The target is a plasmid stabilization system protein from Pseudomonadota, or possibly one domain of it. The site is a mostly helical surface, mixing charged and hydrophobic side chains, with a tryptophan on a nearby strand.

Target sequence: MRLLWRPSAEEDRRAIFLYIATDNIAAAEALDDRIASCARQLLDFPGSGREGRISNTRELVIPGTRYLIVYSASQETTEIIRVLHTAQKWPPDEDSPEN

The binder is a nanobody, whose three loops, CDR1 to CDR3, sit on a supporting framework.

Starting sequence: QVQLVESGGGLVQVGGSLRLSCVVSGSIDSYDSMGWYRQAPGKRREMVADISRSGNPQYAGSVKGRFTISRDNAKKTSYLQMNNVKPEDTGVYYCRLFGDRGYWGQGTQVTVSS

A model of the two together, with the target as the first chain:
Amino acid sequence: MRLLWRPSAEEDRRAIFLYIATDNIAAAEALDDRIASCARQLLDFPGSGREGRISNTRELVIPGTRYLIVYSASQETTEIIRVLHTAQKWPPDEDSPEN
Amino acid sequence: QVQLVESGGGLVQVGGSLRLSCVVSGSIDSYDSMGWYRQAPGKRREMVADISRSGNPQYAGSVKGRFTISRDNAKKTSYLQMNNVKPEDTGVYYCRLFGDRGYWGQGTQVTVSS
């Protein structure tokens, strides 16, 4: 089982870190550690999230935070698709340039 | 074991230029964004610049237009080109790597003198 980060998820992680680090680098680090740890736990427990709003995805709320991981899991690979604040719109509008 | 080693720090005159380098050594399975942070005496560490894996930079407002971050993924290196330096740019500069976890270098001193 491999853990892969889709480029969109890598950018989400980066954006979350940089936003928080403006005020508090230690808090940004703590949250990023939780995000990474939850993603790694999906290797052992790929079914721990809920069925996602997008077909063939799952969603895991990161405990103690307002963030969730959107992911997919196969026999060989767990792929992290997005990391979102729970207040963000998901899925995006069909004509949106976001993805 | 992953290690980050900064270099290129030193004394520079106001208005001058300096280039910092950060080399990642050791074995790492993923290679995400690289960033530069700084800490002046008596102040908190602050973000200076960050560059994504694909090369998209982001800058603190205080350095935008004066500093340029870049990276060479083949050499596992990030660079911070510091132009038109000011006294407030004095501090210890640290590189950071997002990998399987966050990694920090030991820091390199930059001192801006008049």

Residues are numbered sequentially along each chain, not by an antibody convention. All structures and effects described here are computed from models of the interface rather than measured. Each candidate is built from, and compared with, the best design so far, called the template.

## Position 33

What happens when the binder's serine 33 changes to leucine? The candidate is predicted to bind more tightly and becomes the template. Both CDR1 side chains lie against the target's Arg14, but leucine probably covers its hydrocarbon stem better. The binder's Ser30 and Tyr31 also gain contacts with the target's Leu3, Leu4 and Trp5, while CDR2 gives up several, including a salt bridge from Arg53 to the target's Glu10.

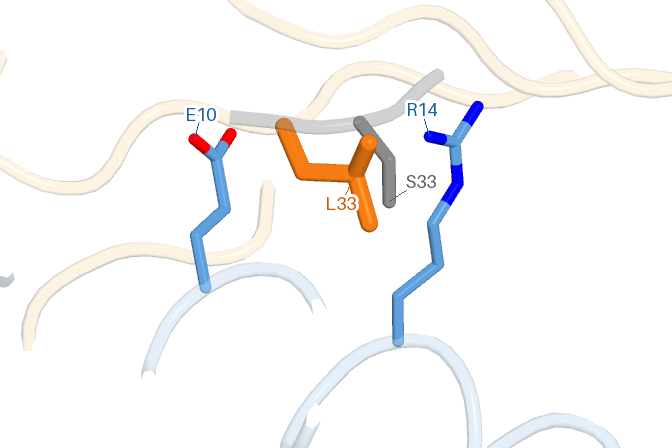
Serine 33 to leucine beside target Glu10 and Arg14, with the old side chain gray, the new one orange and target residues blue. In every panel, a dashed line is a polar contact in that particular model; the text goes by what most predictions agree on, which may be fewer bonds.

## Position 98

How does phenylalanine 98 to leucine, in CDR3, fare? Predicted affinity decreases sharply. Leucine still touches the target's Phe17 and Asp32, so the contacts alone do not explain the drop. A flat aromatic ring may fit this surface better than a smaller, branched side chain.

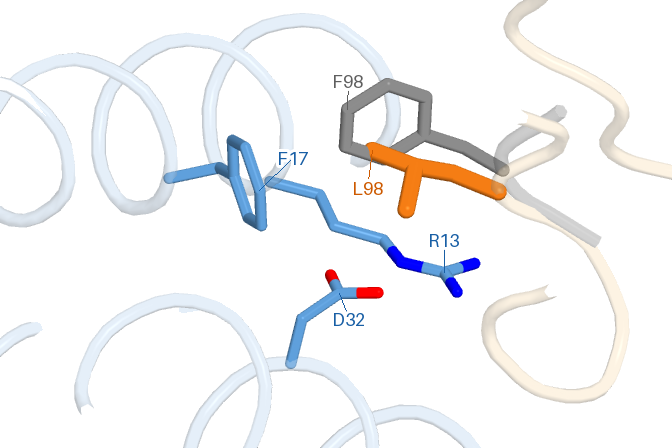
Phenylalanine 98 to leucine, with target Arg13, Phe17 and Asp32.

## Positions 50 and 98

What about aspartate 50 to serine with phenylalanine 98 to tyrosine? This candidate ranks far worse. In CDR2, a salt bridge to the target's Arg14 gives way to a hydrogen bond. Tyr98 keeps the target's Phe17 but loses its Asp32, and the binder's Ser30 lets go of the target. Either the missing charge or the added hydroxyl could be costly.

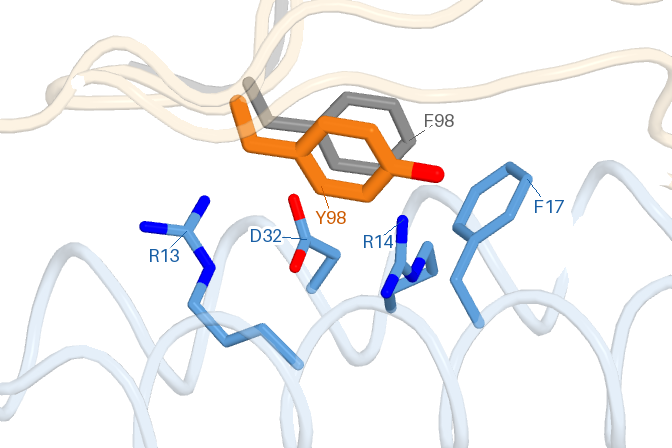
Phenylalanine 98 to tyrosine, with target Arg13, Arg14, Phe17 and Asp32.

## Position 51

What does isoleucine 51 to alanine do in CDR2? It is predicted to destabilize the complex. Both residues only graze the target's Arg14, yet the binder's Ser30 and Tyr31 lose their contacts with the target's Leu3, Leu4 and Trp5. Isoleucine may support the loops from within the nanobody.

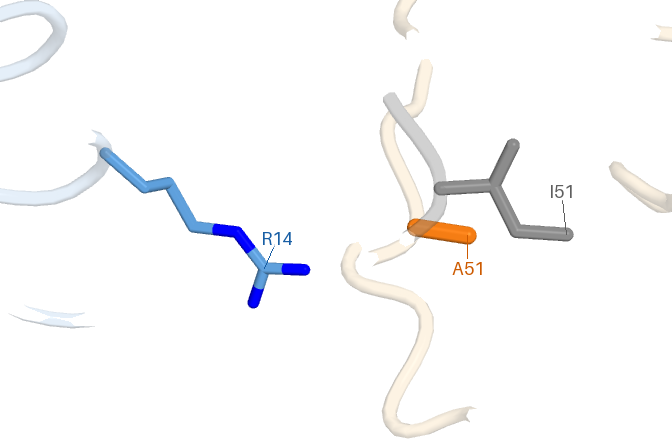
Isoleucine 51 to alanine, near target Arg14.

## Positions 30 and 33

How does CDR1 respond to serine 30 to glutamate plus leucine 33 to glutamine? The candidate is much less likely to bind, by the model. Ser30 hydrogen-bonds to the backbone of the target's Leu3 and Trp5 and rests on Leu4, whereas glutamate merely brushes Leu3. Gln33 still meets the target's Arg14, though with a more polar side chain. The binder's Arg53 regains its salt bridge to the target's Glu10, evidently without compensating.

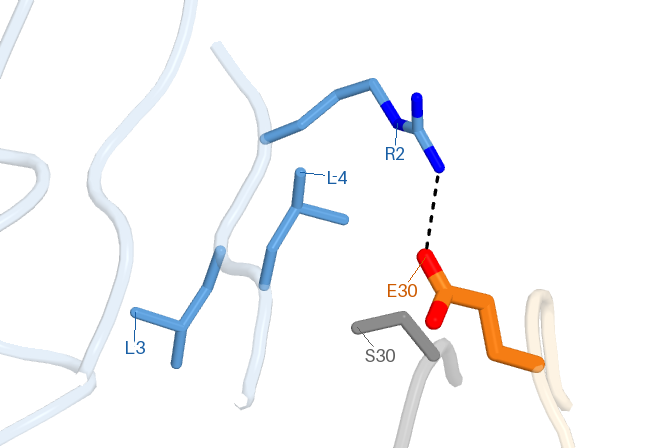
Serine 30 to glutamate near target Arg2, Leu3 and Leu4, with the old binder overlaid on the new pose.

## Positions 96 and 102

What follows from arginine 96 to tryptophan and glycine 102 to phenylalanine, both in CDR3? The pair ranks far worse. In the template, Arg96 lies against the target's Phe17 and forms a salt bridge with its Asp32, while the backbone of Gly102 hydrogen-bonds to its Asp33. The candidate has no reliable placement, so lost charge and added bulk are only possible explanations.

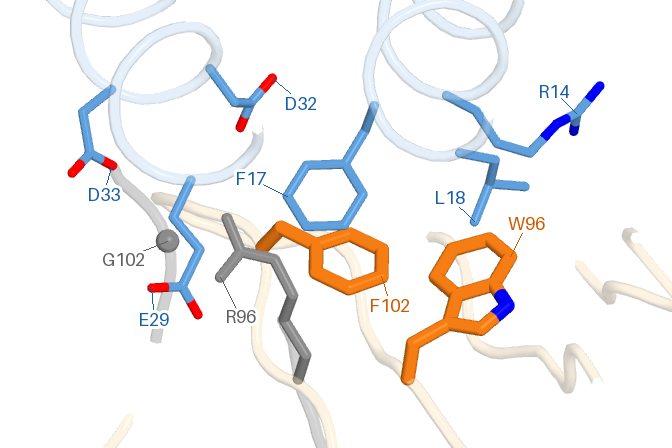
Glycine 102 to phenylalanine and arginine 96 to tryptophan, with target Arg14, Phe17, Leu18, Glu29, Asp32 and Asp33.

## Positions 52 and 53

What is the effect of serine 52 to threonine with arginine 53 to serine? Predicted affinity increases, and both substitutions enter the template. The old CDR2 residues hardly reach the target's Glu10. Now Thr52 rests against it, and Ser53 hydrogen-bonds to it through both backbone and side chain.

The binder's Leu33 backbone also bonds to that glutamate, and its Asn56 to the target's Glu11, although CDR1 loses its hold around the target's Trp5. Short hydroxyl-bearing residues may let the loop approach more closely, but neither can be credited alone.

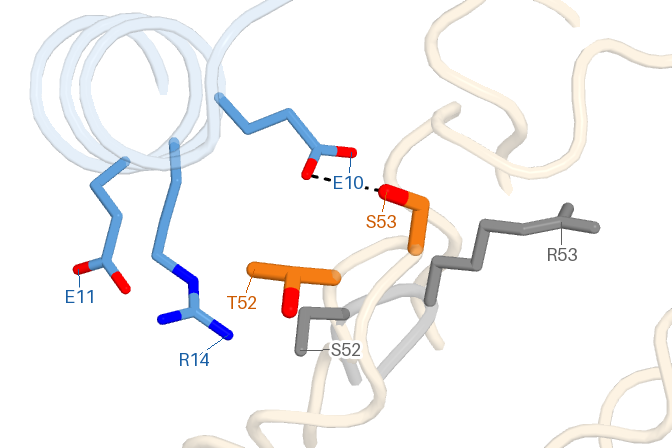
Serine 52 to threonine and arginine 53 to serine, with target Glu10, Glu11 and Arg14.

## Positions 53 and 96

Where do serine 53 to tyrosine and arginine 96 to phenylalanine lead? This candidate is predicted to bind much more weakly. It replaces the serine bonded to the target's Glu10 and the arginine paired with the target's Asp32. Rings may suit those acidic partners poorly, but the modelled pose is too uncertain to show new contacts.

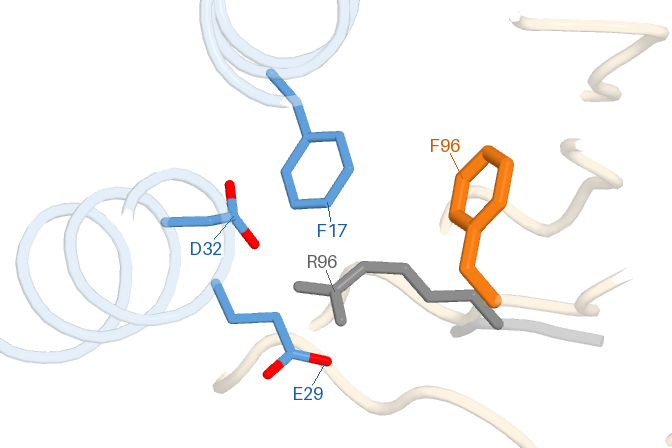
Arginine 96 to phenylalanine, with target Phe17, Glu29 and Asp32.

## Positions 98 and 100

How do phenylalanine 98 to aspartate and aspartate 100 to glutamate fare? Binding is far less likely, by the model. In the template's CDR3, Phe98 nestles among the target's Arg13, Phe17 and Asp32, and Asp100 touches its Arg40. No trustworthy pose emerges for the candidate. Trading a ring for a negative charge beside the target's Asp32 is a plausible cause, though the two substitutions cannot be separated.

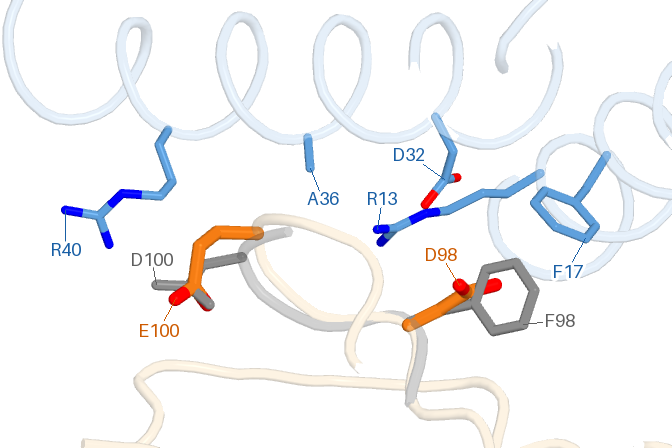
Phenylalanine 98 to aspartate and aspartate 100 to glutamate, overlaid on the earlier pose with target Arg13, Phe17, Asp32, Ala36 and Arg40.

## Position 30

What does serine 30 to tyrosine do in CDR1? The candidate ranks about the same, so the template stays. Serine has no consistent partner in this template, while tyrosine reaches the target's Trp5. Two aromatic rings can pack well together, but an added contact does not guarantee a gain.

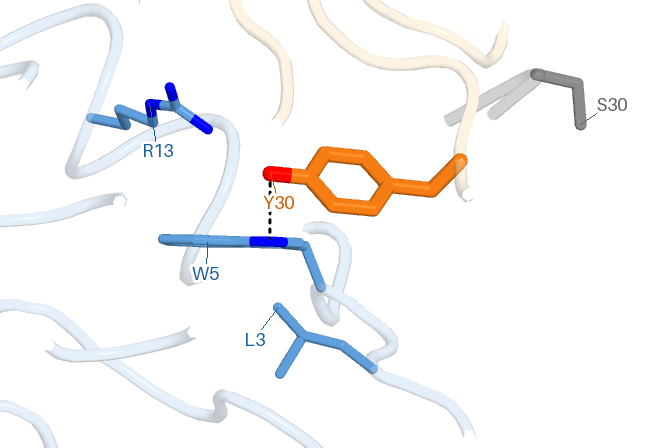
Serine 30 to tyrosine near target Leu3, Trp5 and Arg13, with the old binder overlaid on the new pose.

## Positions 33 and 57

What about leucine 33 to asparagine alongside proline 57 to valine? Together they are predicted to destabilize the complex greatly. Asn33 hydrogen-bonds to the backbone of the target's Glu10 but lacks leucine's packing against Arg14, and Val57 in CDR2 loses proline's faint touch on that arginine. Despite new contacts elsewhere, hydrogen bonds from the binder's Arg44, Ser53 and Asn56 disappear. Lost hydrophobic cover or a looser CDR2 could be responsible.

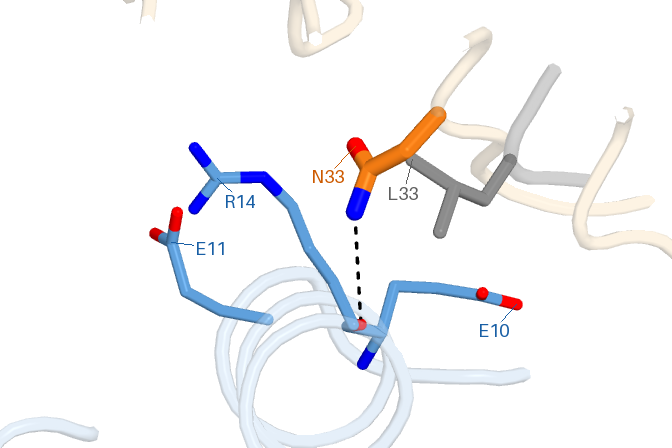
Leucine 33 to asparagine, with target Glu10, Glu11 and Arg14.

## Positions 31 and 98

What comes of tyrosine 31 to phenylalanine with phenylalanine 98 to leucine? Predicted affinity decreases. In CDR1, Phe31 packs against the target's Trp5, Glu10 and Arg13, where tyrosine makes little contact. Leu98, however, keeps only the target's Phe17, losing Arg13 and Asp32, and the binder's Asp100 leaves the target's Arg40. Leucine is the likelier cause, since it also ranks poorly alone in an earlier template.

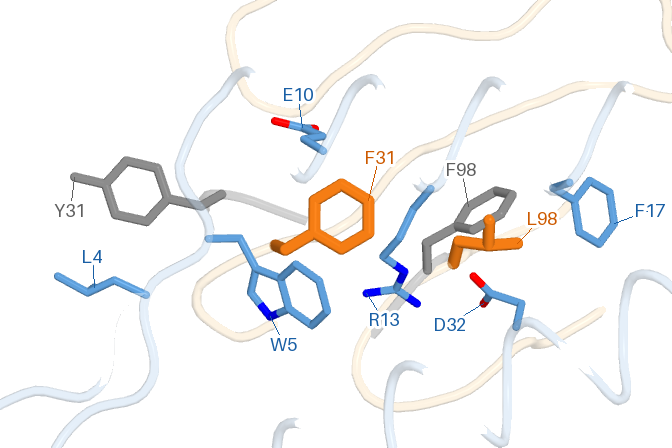
Phenylalanine 98 to leucine and tyrosine 31 to phenylalanine, with target Leu4, Trp5, Glu10, Arg13, Phe17 and Asp32.

## Positions 30 and 32

How does serine 30 to tyrosine fare with aspartate 32 to glycine? The pair is predicted to stabilize the complex and is carried forward. Tyr30 again meets the target's Trp5, and the binder's Asp29 gains a salt bridge to the target's Arg40. Since tyrosine alone makes little difference, the gain appears to need glycine, by itself or in combination. Position 32 only skims the target's Glu10 either way, but glycine removes a like charge and may free CDR1 to adjust.

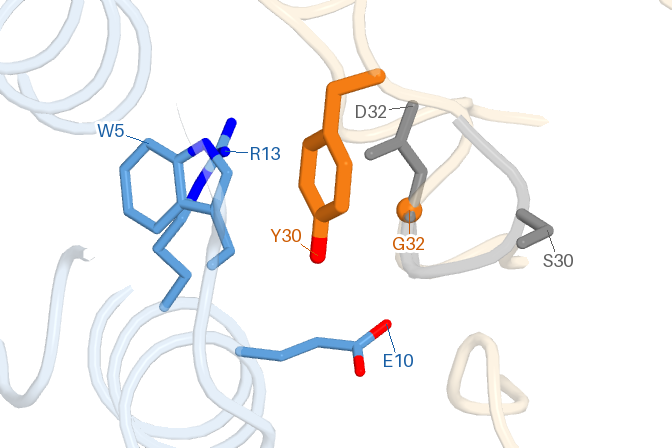
Serine 30 to tyrosine and aspartate 32 to glycine near target Trp5, Glu10 and Arg13, with the old binder overlaid on the new pose.

## Position 102

What happens with glycine 102 to lysine? The candidate is predicted to bind far more weakly. Glycine's backbone hydrogen bond to the target's Asp33 is lost, and lysine scarcely touches that residue despite its opposite charge. Some hydrogen bonds form elsewhere, but the target's Arg40 loses its salt bridge and finds the binder's like-charged Arg101 nearby. This part of CDR3 may need glycine's compactness or flexibility.

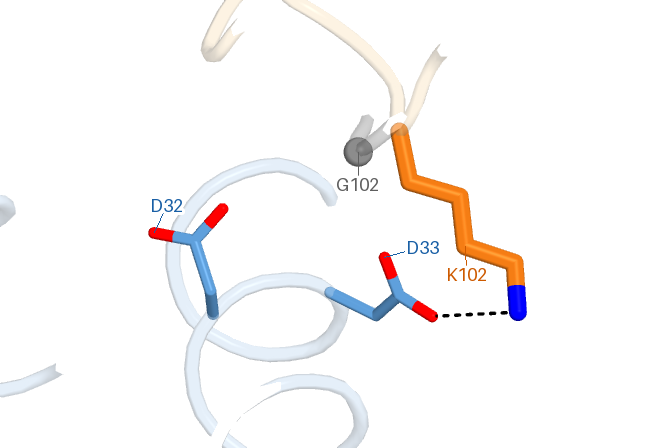
Glycine 102 to lysine, with target Asp32 and Asp33.

## Position 96

What does arginine 96 to phenylalanine do by itself? It ranks worse. Arginine both lies on the target's Phe17 and pairs with its Asp32, whereas phenylalanine finds no lasting partner. The framework's Tyr37 and Trp104 gain packing, but Trp104 loses its hydrogen bond to the target's Glu29, and the binder's Asp29 loses its salt bridge. Arginine's long stem and charged tip seem suited to this mixed surface.

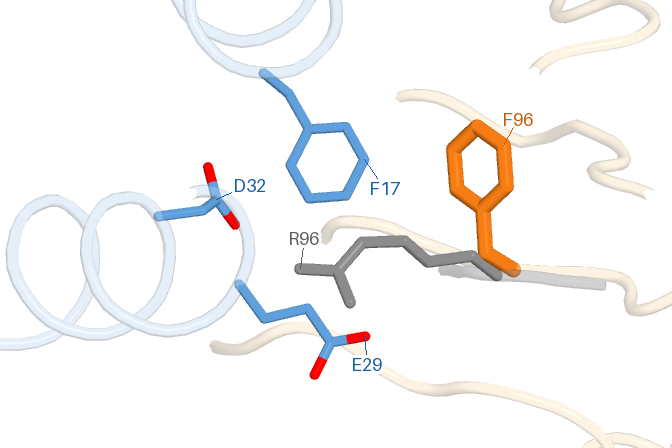
Arginine 96 to phenylalanine, near target Phe17, Glu29 and Asp32.

## Positions 52 and 56

How do threonine 52 to serine and asparagine 56 to threonine compare? Predicted affinity is essentially unchanged, and the template is retained. Ser52 has less contact with the target's Glu10, and Thr56 lacks asparagine's hydrogen bonds to the target's Glu11 and Arg14. New contacts from the binder's Tyr30 and Leu33 to that same Glu10, and from Tyr37 to the target's Leu18, may offset these losses.

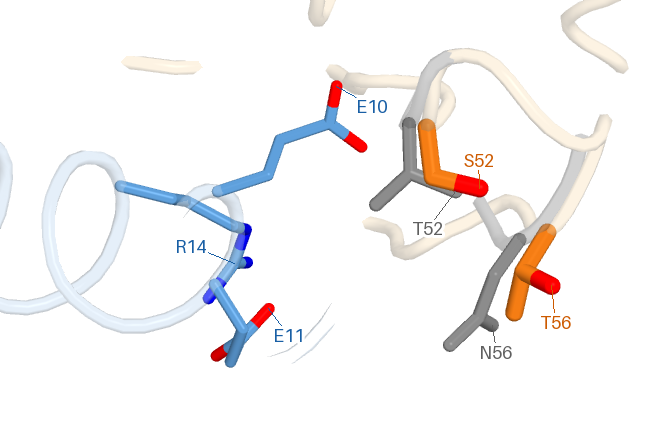
Threonine 52 to serine and asparagine 56 to threonine, with target Glu10, Glu11 and Arg14.

## What the predictions favor

The best design carries serine 30 to tyrosine, aspartate 32 to glycine, serine 33 to leucine, serine 52 to threonine and arginine 53 to serine. It ranks far better than the start, and its interface is modelled with confidence.

Final sequence: QVQLVESGGGLVQVGGSLRLSCVVSGSIDYYGLMGWYRQAPGKRREMVADITSSGNPQYAGSVKGRFTISRDNAKKTSYLQMNNVKPEDTGVYYCRLFGDRGYWGQGTQVTVSS

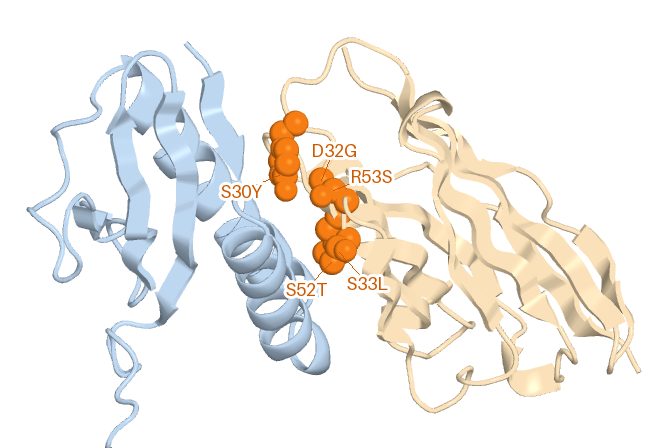
The final complex, with the target pale blue, the binder pale orange and side chains that differ from the start as orange spheres.

Around the target's Glu10 and Arg14, the predictions favor hydrophobic leucine at binder position 33, small hydroxyl-bearing residues at 52 and 53, and glycine at 32, tested alongside Tyr30. The binder's Asp50 supplies a salt bridge to that arginine, and Ile51 appears to give support, while position 56 seems more tolerant.

Around the target's Phe17, Asp32 and Asp33, they favor the binder's original CDR3: arginine at 96 for packing and charge, phenylalanine at 98 for its ring, and glycine at 102 for a backbone hydrogen bond. The framework's Tyr37, Arg45, Met47 and Trp104 cover the target's Phe17, Leu18 and Ile25, though no substitution tests them.

The predictions argue against alanine at binder position 51, aromatic rings at 96, leucine at 98 and large side chains at 102. Polar residues at 33, serine at 50, tyrosine at 53, and tyrosine or aspartate at 98 also warrant caution, although each ranks poorly only in company with another substitution.